Editing a nanobody against an EthD family reductase

The target is an EthD family reductase from Bacillaceae: MNMATITFCYKTDVPFNEEYYRDKHLAWCNEVLKPLGMQRYEVKKFYQALDGSKPPYQVTTTLYFESSEALQAVLASEASQEGLKDVVNFYEGFPDMFVGEVVYQ

The starting nanobody, numbered sequentially along its chain, is: QVQLQESGGGLVQAGGSLRLSCVASGRTFSDDANVWFRQAPGKERKFVAAIVDDVSKTAESVKGRFTISRDNAKNTVHLQMNSLKPEDTAVYYCHSLSLKVLVSYWGKGTQVTVSS

Computed backbone of the complex, before any changes:
């Protein structure tokens, strides 16, 4: 019932190579992480806050895992380390990262 | 406890060079992603350079002028800053992200001031 999640938040006004992210990084993550228990992911782009100002994040990506155990196994894996190393190829910095769970749907 | 300590900042004339160092106590850098950030007065903290394993990246604004390096034997990360400009004036922060436990560590920063 409770899928585990990790959300990656990329700050606004930081250079972000969307073509690399979509075509290389996410393609790799999908191929490698689904066999390890990732159920799906979603990527949101944000273009403004409701008051018209810039949102704090330009992109967020949430990965959904079948269980907390699956997520923890992935976080401990070499696959997750490789994924984090790849961030330097599309983003100037490292995202804010939040581990969570789906409590309502 | 884990502490990061920056050194090497100071006042330098435009066109000059500085070499920043960051040493860790309480953990080793060898399995971390190491990043230098900078924060100018009244501005948000901005990425300068990162090193992961032997792969490095620098922000476009400092490309060709700044070089990040890591000496695992001395548990130290360096930022070589050449051809310094007044717009490089900022507090420079050492950051280390443990890739194994996803914990960030921050230094307290070192001031770099570039006079024209």

All structures and outcomes here are computed, and none is measured by experiment.

The first variant changes the binder's Val52 to Ile, in CDR2, where the valine rests against the target's Lys85. The predicted effect is strongly favorable for binding, and this becomes the working design. Isoleucine reaches the target's Leu84 as well, and the pose shifts: the binder's Asp31 gains a backbone hydrogen bond to Gln81, Asp54 a salt bridge to Lys85, and Val55 a contact with Val88, while Leu99 leaves Lys85. The gain may owe as much to this resettling along the target helix as to the extra carbon.

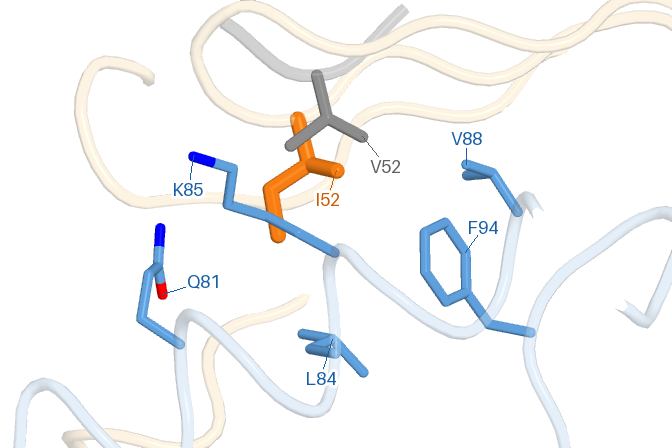
Val52 to Ile near the target's Leu84 and Lys85, with the old side chain gray, the new one orange and target residues blue. Here and below, any dashes link polar atoms that lie close in one sampled model; the discussion ignores those that don't recur across predictions.

Next comes Asp31 to Arg in CDR1, where the aspartate has only its backbone hydrogen bond to the target's Gln81. The expected effect on affinity is beneficial, and the edit is kept. Arginine retains that bond, lies along Gln81 and forms a salt bridge with the target's Glu78. A long, positive side chain probably suits this acidic neighbor better than a short, negative one.

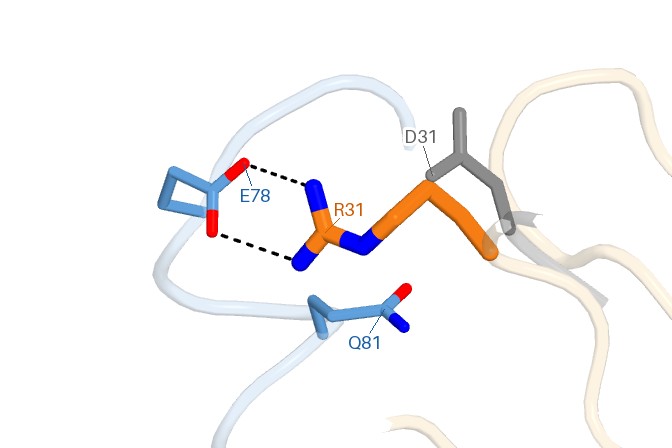
Asp31 to Arg, with the target's Glu78 and Gln81.

One variant combines Val35 to Pro, Val55 to Ala, Ser56 to Gly and Ala59 to Ser. On the target, Val35 touches Phe94, Val55 covers Lys85 and Val88, and Ser56 and Ala59 graze Val88 and Glu92 respectively. In a word, the prediction is worse. Proline still meets Phe94, but Ala55 hardly reaches Lys85, Gly56 has no stable contact, and the binder's Asp54 loses its salt bridge. Thinner coverage of the helix is a plausible cause, though the edits cannot be separated.

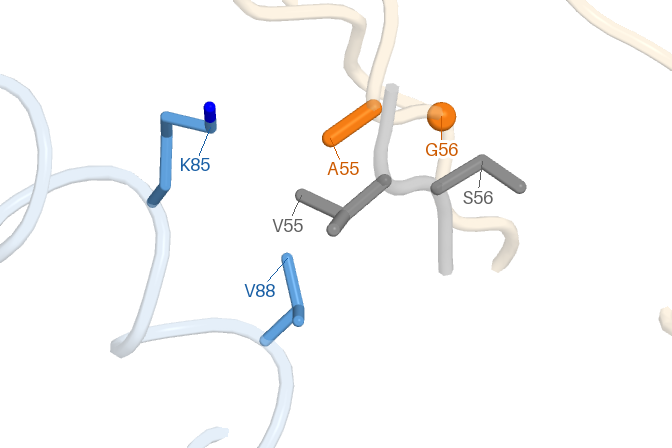
Val55 to Ala and Ser56 to Gly, with the target's Lys85 and Val88.

Lys57 to Gln alters a CDR2 residue that leans on the target's Val88. Its computed effect is unfavorable for binding. Glutamine keeps Val88, touches Glu92 and hydrogen bonds to the backbone of Tyr91, but the binder's Arg31 and Asp53 both lose hydrogen bonds to Gln81. In this setting, a local gain seems to be paid for elsewhere.

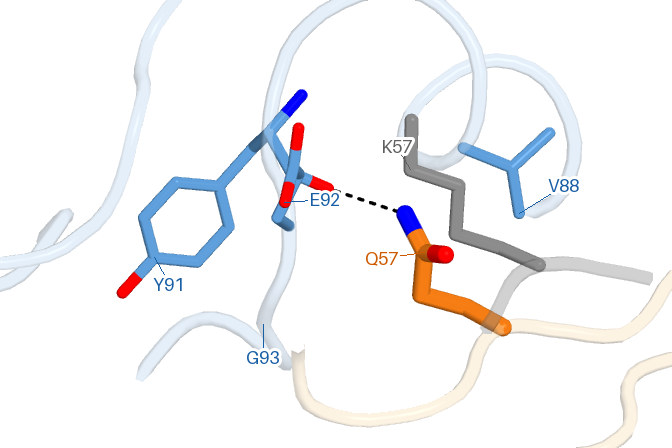
Lys57 to Gln, with the target's Val88, Tyr91 and Glu92.

Asp53 to Trp and Lys57 to Trp arrive together. The CDR2 aspartate hydrogen bonds to the target's Gln81 and forms a salt bridge with Lys85, while the binder's lysine touches Val88. The expected effect on affinity is severely detrimental. No reliable placement of the binder emerges, so there are no new contacts to read. Lost charge pairing and the bulk of the rings are both possible causes.

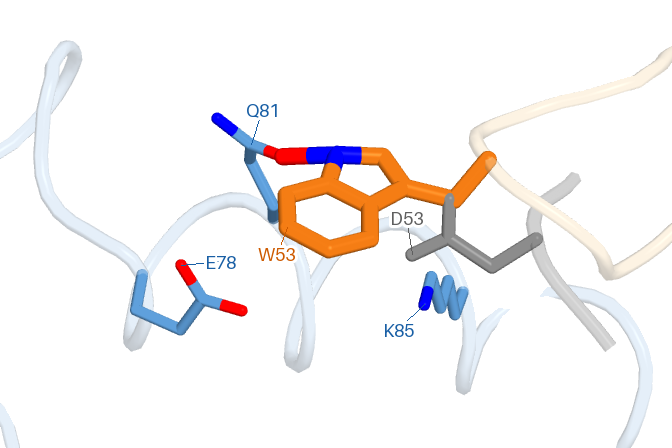
Asp53 to Trp, with the target's Glu78, Gln81 and Lys85.

In CDR3, Ser98 to Asn is paired with Leu102 to Ile. The serine has no lasting target contact, and the leucine touches the target's Leu75 and Val99. The prediction is best summed up as neutral, and the working design stays. Asn98 is also unengaged, and Ile102 keeps only Leu75. Small gains and losses elsewhere may cancel.

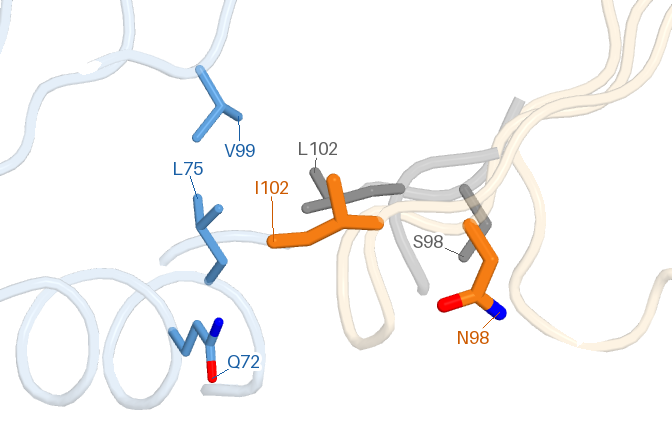
Leu102 to Ile and Ser98 to Asn, with the target's Gln72, Leu75 and Val99.

Asp53 to Gly removes the side chain that engages the target's Gln81 and Lys85. The modelled effect is unfavorable for binding. Glycine only brushes Gln81, the salt bridge from this position is gone, and the binder's Arg31 also loses its hold on Gln81. The aspartate therefore appears to support neighboring contacts as well as its own.

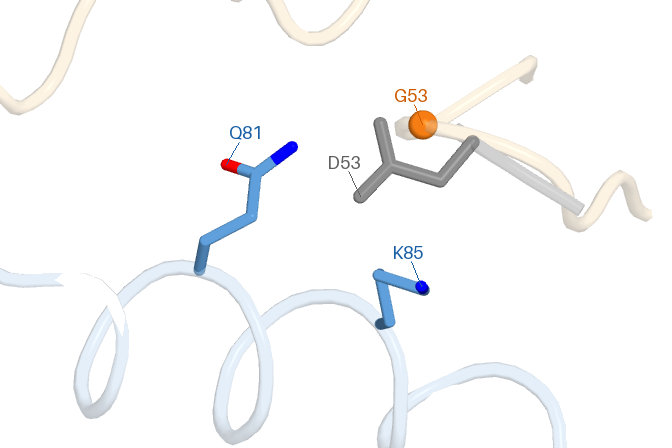
Asp53 to Gly, with the target's Gln81 and Lys85.

Leu102 to Ile returns, now with Leu97 to Thr. The binder's Leu97 lies against the target's Phe94 and Met97, and Leu102 against Leu75 and Val99. The predicted effect on affinity is beneficial, and both edits enter the working design. Thr97 keeps only Phe94 and Ile102 only Leu75, while the binder's His95 gains Phe94 and Lys57 gains Glu92. A smaller residue at 97 may let CDR3 settle differently around Phe94, but neither edit is tested alone.

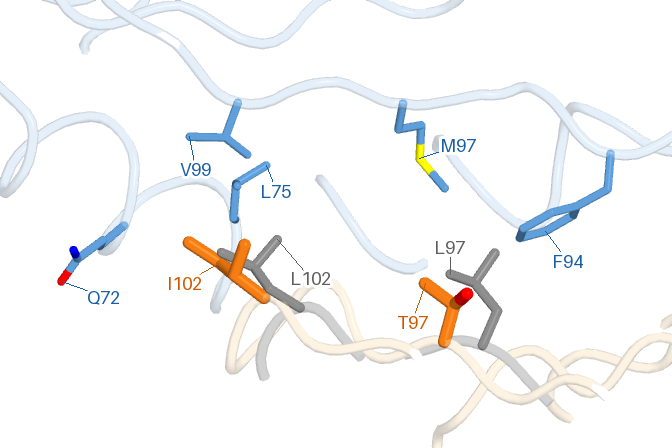
Leu102 to Ile and Leu97 to Thr, with the target's Leu75, Phe94, Met97 and Val99.

Lys100 to Ala shortens a CDR3 residue that touches the target's Ala76. In a word, the computed result is neutral, and the edit is left out. Alanine sits at the fringe of Leu75 and Ala76, and the binder's His95 loses Phe94. The lysine's length and charge apparently contribute little.

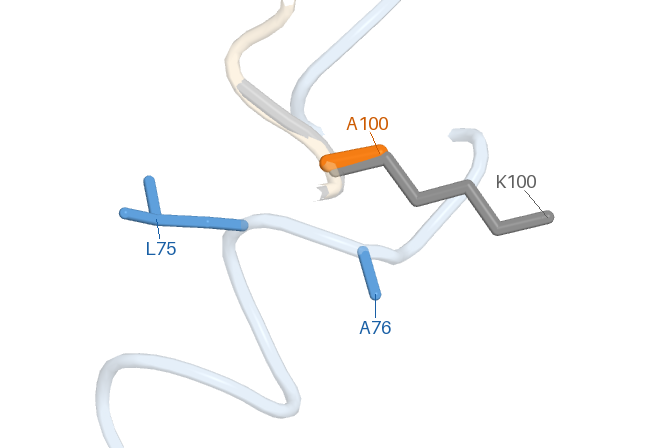
Lys100 to Ala, with the target's Leu75 and Ala76.

Ile52 to Arg replaces the binder residue lying against the target's Leu84 and Lys85. Its predicted effect is strongly unfavorable for binding, and the complex no longer takes a dependable shape. A long, positive side chain is probably a poor match for a nonpolar leucine and a lysine of the same charge.

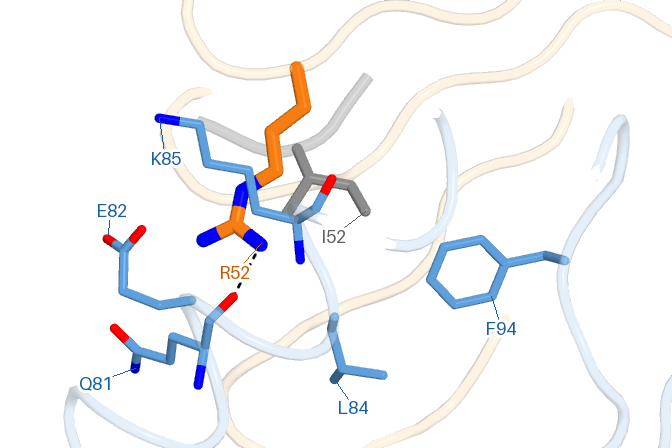
Ile52 to Arg, with the target's Gln81, Leu84, Lys85 and Phe94.

Thr58 to Asp changes a CDR2 residue with no consistent target contact. No effect on affinity is expected, and threonine stays. The aspartate only skims the target's Glu92, probably too lightly for their like charges to matter.

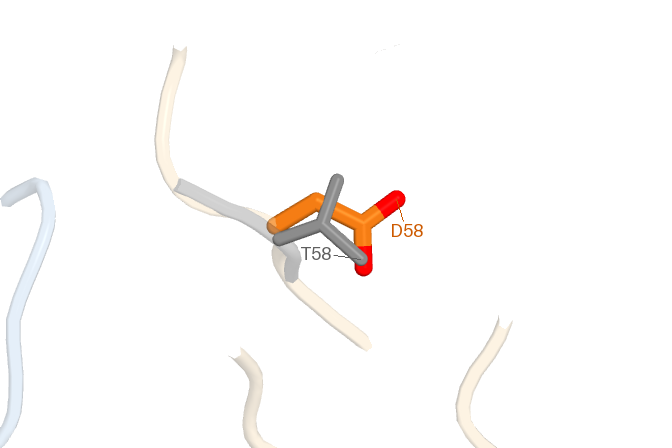
Thr58 to Asp, with no target residue close enough to be drawn.

Asp53 to Met revisits the binder residue that bonds with the target's Gln81 and Lys85, and whose charge also lies close to the acidic Glu82. The prediction, put briefly, is much worse. Methionine touches Gln81 and Lys85 but makes neither the hydrogen bond nor the salt bridge, and the binder's His95 and Thr97 lose Phe94. Taken with the glycine result, this suggests that the carboxylate matters, and that its bonds outweigh any repulsion from Glu82.

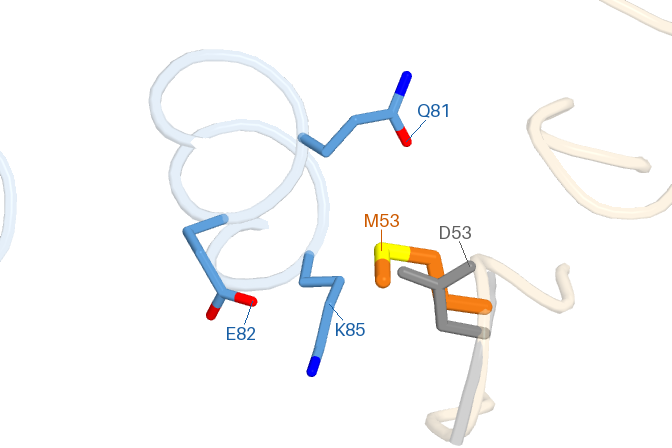
Asp53 to Met, with the target's Gln81, Glu82 and Lys85.

Another variant joins Asp54 to Glu in CDR2 with Leu99 to His in CDR3. The aspartate pairs with the target's Lys85, and the leucine meets the target's Leu84. The computed effect is strongly unfavorable for binding. Glu54 preserves the salt bridge, while His99 leaves Leu84 for Ala76 and Gln81, hydrogen bonding to Gln81 and the backbone of Ser77. These polar bonds may be poor compensation for the hydrophobic contact, although the glutamate could share the blame.

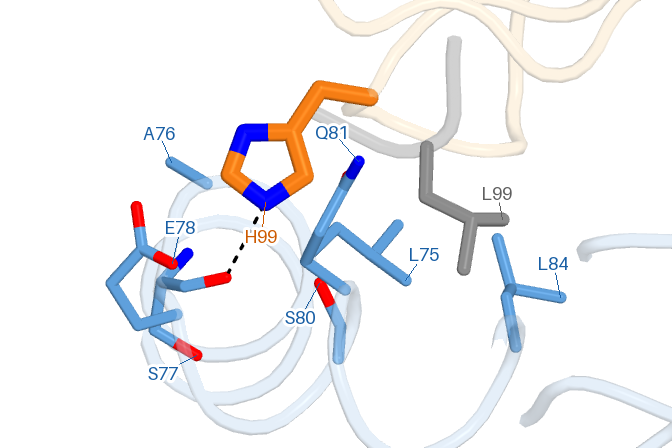
Leu99 to His, with the target's Ala76, Ser77, Gln81 and Leu84.

CDR3 is then recast with Thr97 to Trp, Leu99 to Met, Lys100 to Leu and Ile102 to Gly. The old residues touch the target's Phe94, Leu84, Ala76 and Leu75, in that order. The expected effect on affinity is severely detrimental. Trp97 trades Phe94 for the target's Leu84 and Met97, Met99 spreads over Ser80, Gln81 and Leu84, Leu100 keeps Ala76, and Gly102 makes only faint contact. The binder's Arg31 and Asp53 lose their hydrogen bonds to Gln81, so the redistributed bulk may disturb the other loops.

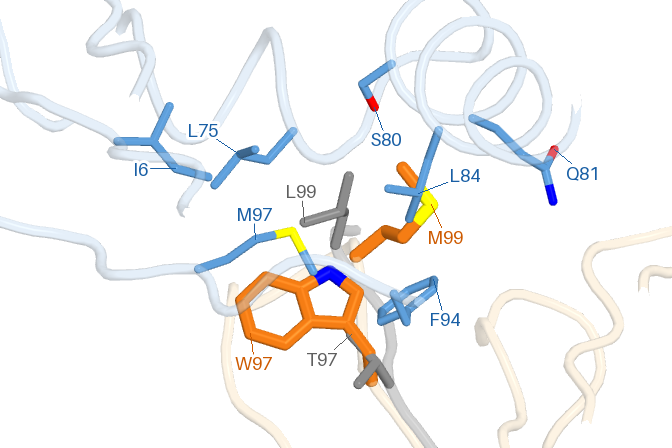
Leu99 to Met and Thr97 to Trp, with the target's Gln81, Leu84, Phe94 and Met97.

Ser56 to Gly and Ala59 to Gly trim CDR2 residues that lightly touch the target's Val88 and Glu92, respectively. One word for the prediction is worse. Neither glycine holds a contact, the binder's Glu60 loses a backbone hydrogen bond to Glu92, and His95 and Thr97 slip off Phe94. Added flexibility may loosen this side of the interface.

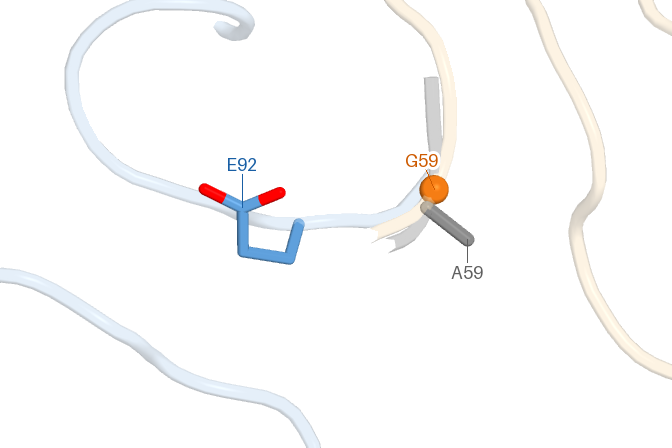
Ala59 to Gly, with the target's Glu92.

The next variant carries Lys57 to Phe, Thr97 to Val, Lys100 to Ala and Val101 to Glu. On the target, Lys57 touches Val88 and Glu92, Thr97 touches Phe94, Lys100 touches Ala76, and Val101 has no regular partner. The modelled effect is neutral for binding, and nothing is adopted. Phe57 keeps Val88, Val97 keeps Phe94, Ala100 keeps Ala76, and Glu101 remains unengaged. These positions seem to tolerate some change, though opposing effects could be hidden.

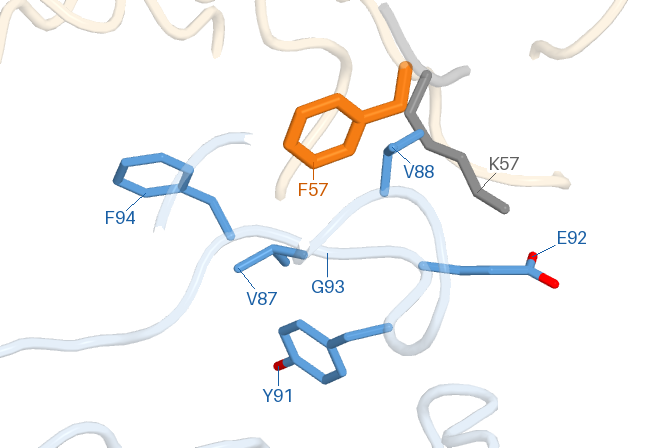
Lys57 to Phe, with the target's Val88, Glu92 and Phe94.

Asn34 to Met, in CDR1, is combined with Ile52 to Val, Lys57 to Gln and Lys100 to Ala. Asn34 has no stable target contact, Ile52 touches Leu84 and Lys85, Lys57 touches Val88 and Glu92, and Lys100 touches Ala76. The predicted effect on affinity is beneficial, and all these edits join the working design. Met34 stays off the target, Val52 keeps only Lys85, and Ala100 keeps Ala76. Gln57 holds Val88 and again bonds to the Tyr91 backbone, this time without costing the bonds to Gln81. The contacts do not explain the gain: glutamine alone fared worse earlier, alanine alone was neutral, and valine reverses the first improvement. An edit's value evidently depends on the surrounding sequence.

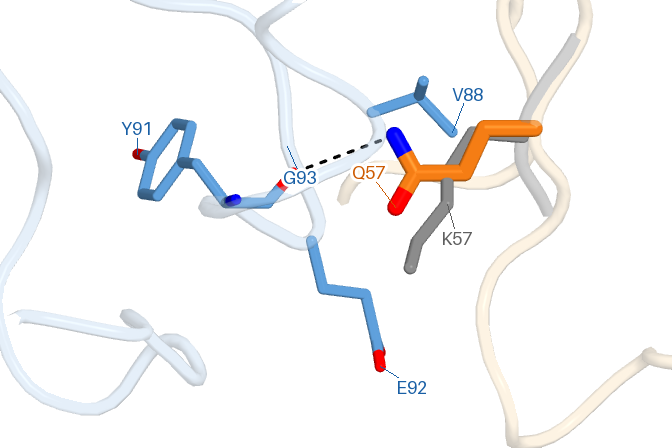
Lys57 to Gln, with the target's Val88, Tyr91 and Glu92.

Val35 to Thr swaps a methyl for a hydroxyl on a CDR1 residue that rests against the target's Phe94. In a word, the prediction is worse. Threonine scarcely meets the ring, and the binder's Thr97 loses it, although Ala50 and Val52 move in. Since valine and threonine are similar in shape, the added polarity is the likely problem.

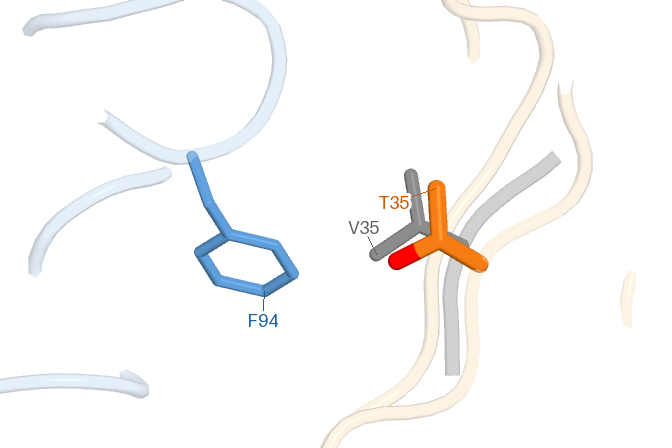
Val35 to Thr, with the target's Phe94.

Ser56 to Asn alters a CDR2 residue at the very edge of the target's Val88. The computed effect is neutral for binding, and serine stays. Asparagine makes the same glancing contact, suggesting that this position has room for either small polar residue.

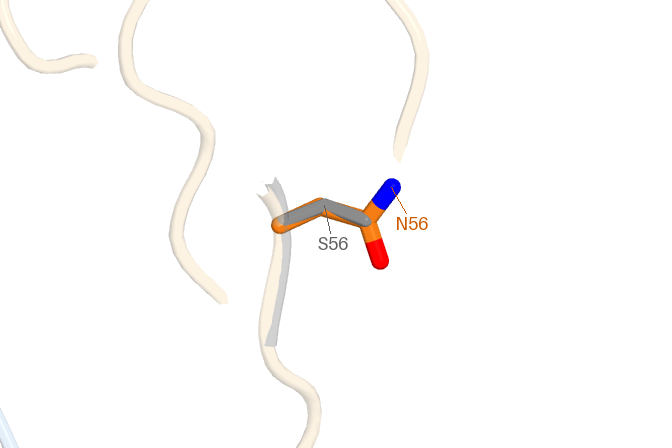
Ser56 to Asn, with no target residue close enough to be drawn.

The best design overall carries Asp31 to Arg, Asn34 to Met, Lys57 to Gln, Leu97 to Thr, Lys100 to Ala and Leu102 to Ile, with position 52 back at valine. It is predicted to bind far better than the start, with a confidently modelled interface.

Its sequence is: QVQLQESGGGLVQAGGSLRLSCVASGRTFSRDAMVWFRQAPGKERKFVAAIVDDVSQTAESVKGRFTISRDNAKNTVHLQMNSLKPEDTAVYYCHSTSLAVIVSYWGKGTQVTVSS

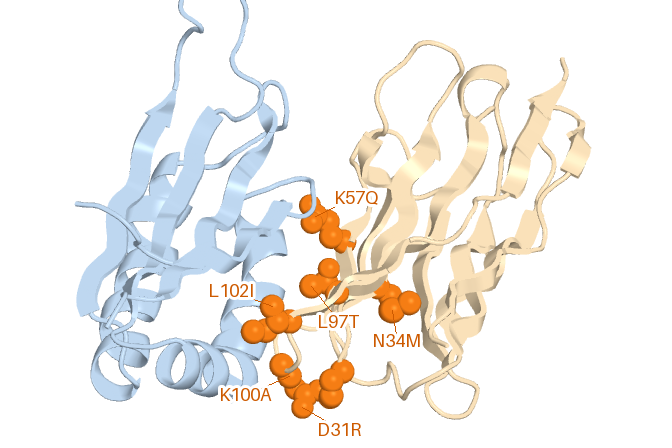
The final complex, with the target pale blue, the binder pale orange and side chains that differ from the start as orange spheres.

Against this target, the predictions favor charges matched to the helix that carries Glu78, Gln81 and Lys85. The binder's Arg31 pairs with Glu78, Asp53 engages Gln81 and Lys85, and Asp54 also pairs with Lys85. Around these they favor modest nonpolar side chains: Val or Ile at 52 and Val55 against Lys85, Val35 against Phe94, Leu99 against Leu84, and Ile or Leu at 102 against Leu75, though positions 55, 99 and 102 are only changed in combinations. Binder position 97 does well with a compact residue beside Phe94, and Gln57 can bond to the Tyr91 backbone, with a value that depends on context. Binder positions 56, 58 and 100 accept some substitutions with little change.

The predictions disfavor losing the carboxylate at binder position 53, putting arginine at 52 or adding polarity at 35. Variants with tryptophan in CDR2 or CDR3, or with extra glycines in CDR2, also fare poorly. New local contacts tend not to pay when they cost the existing hold on the target's Gln81 or Phe94.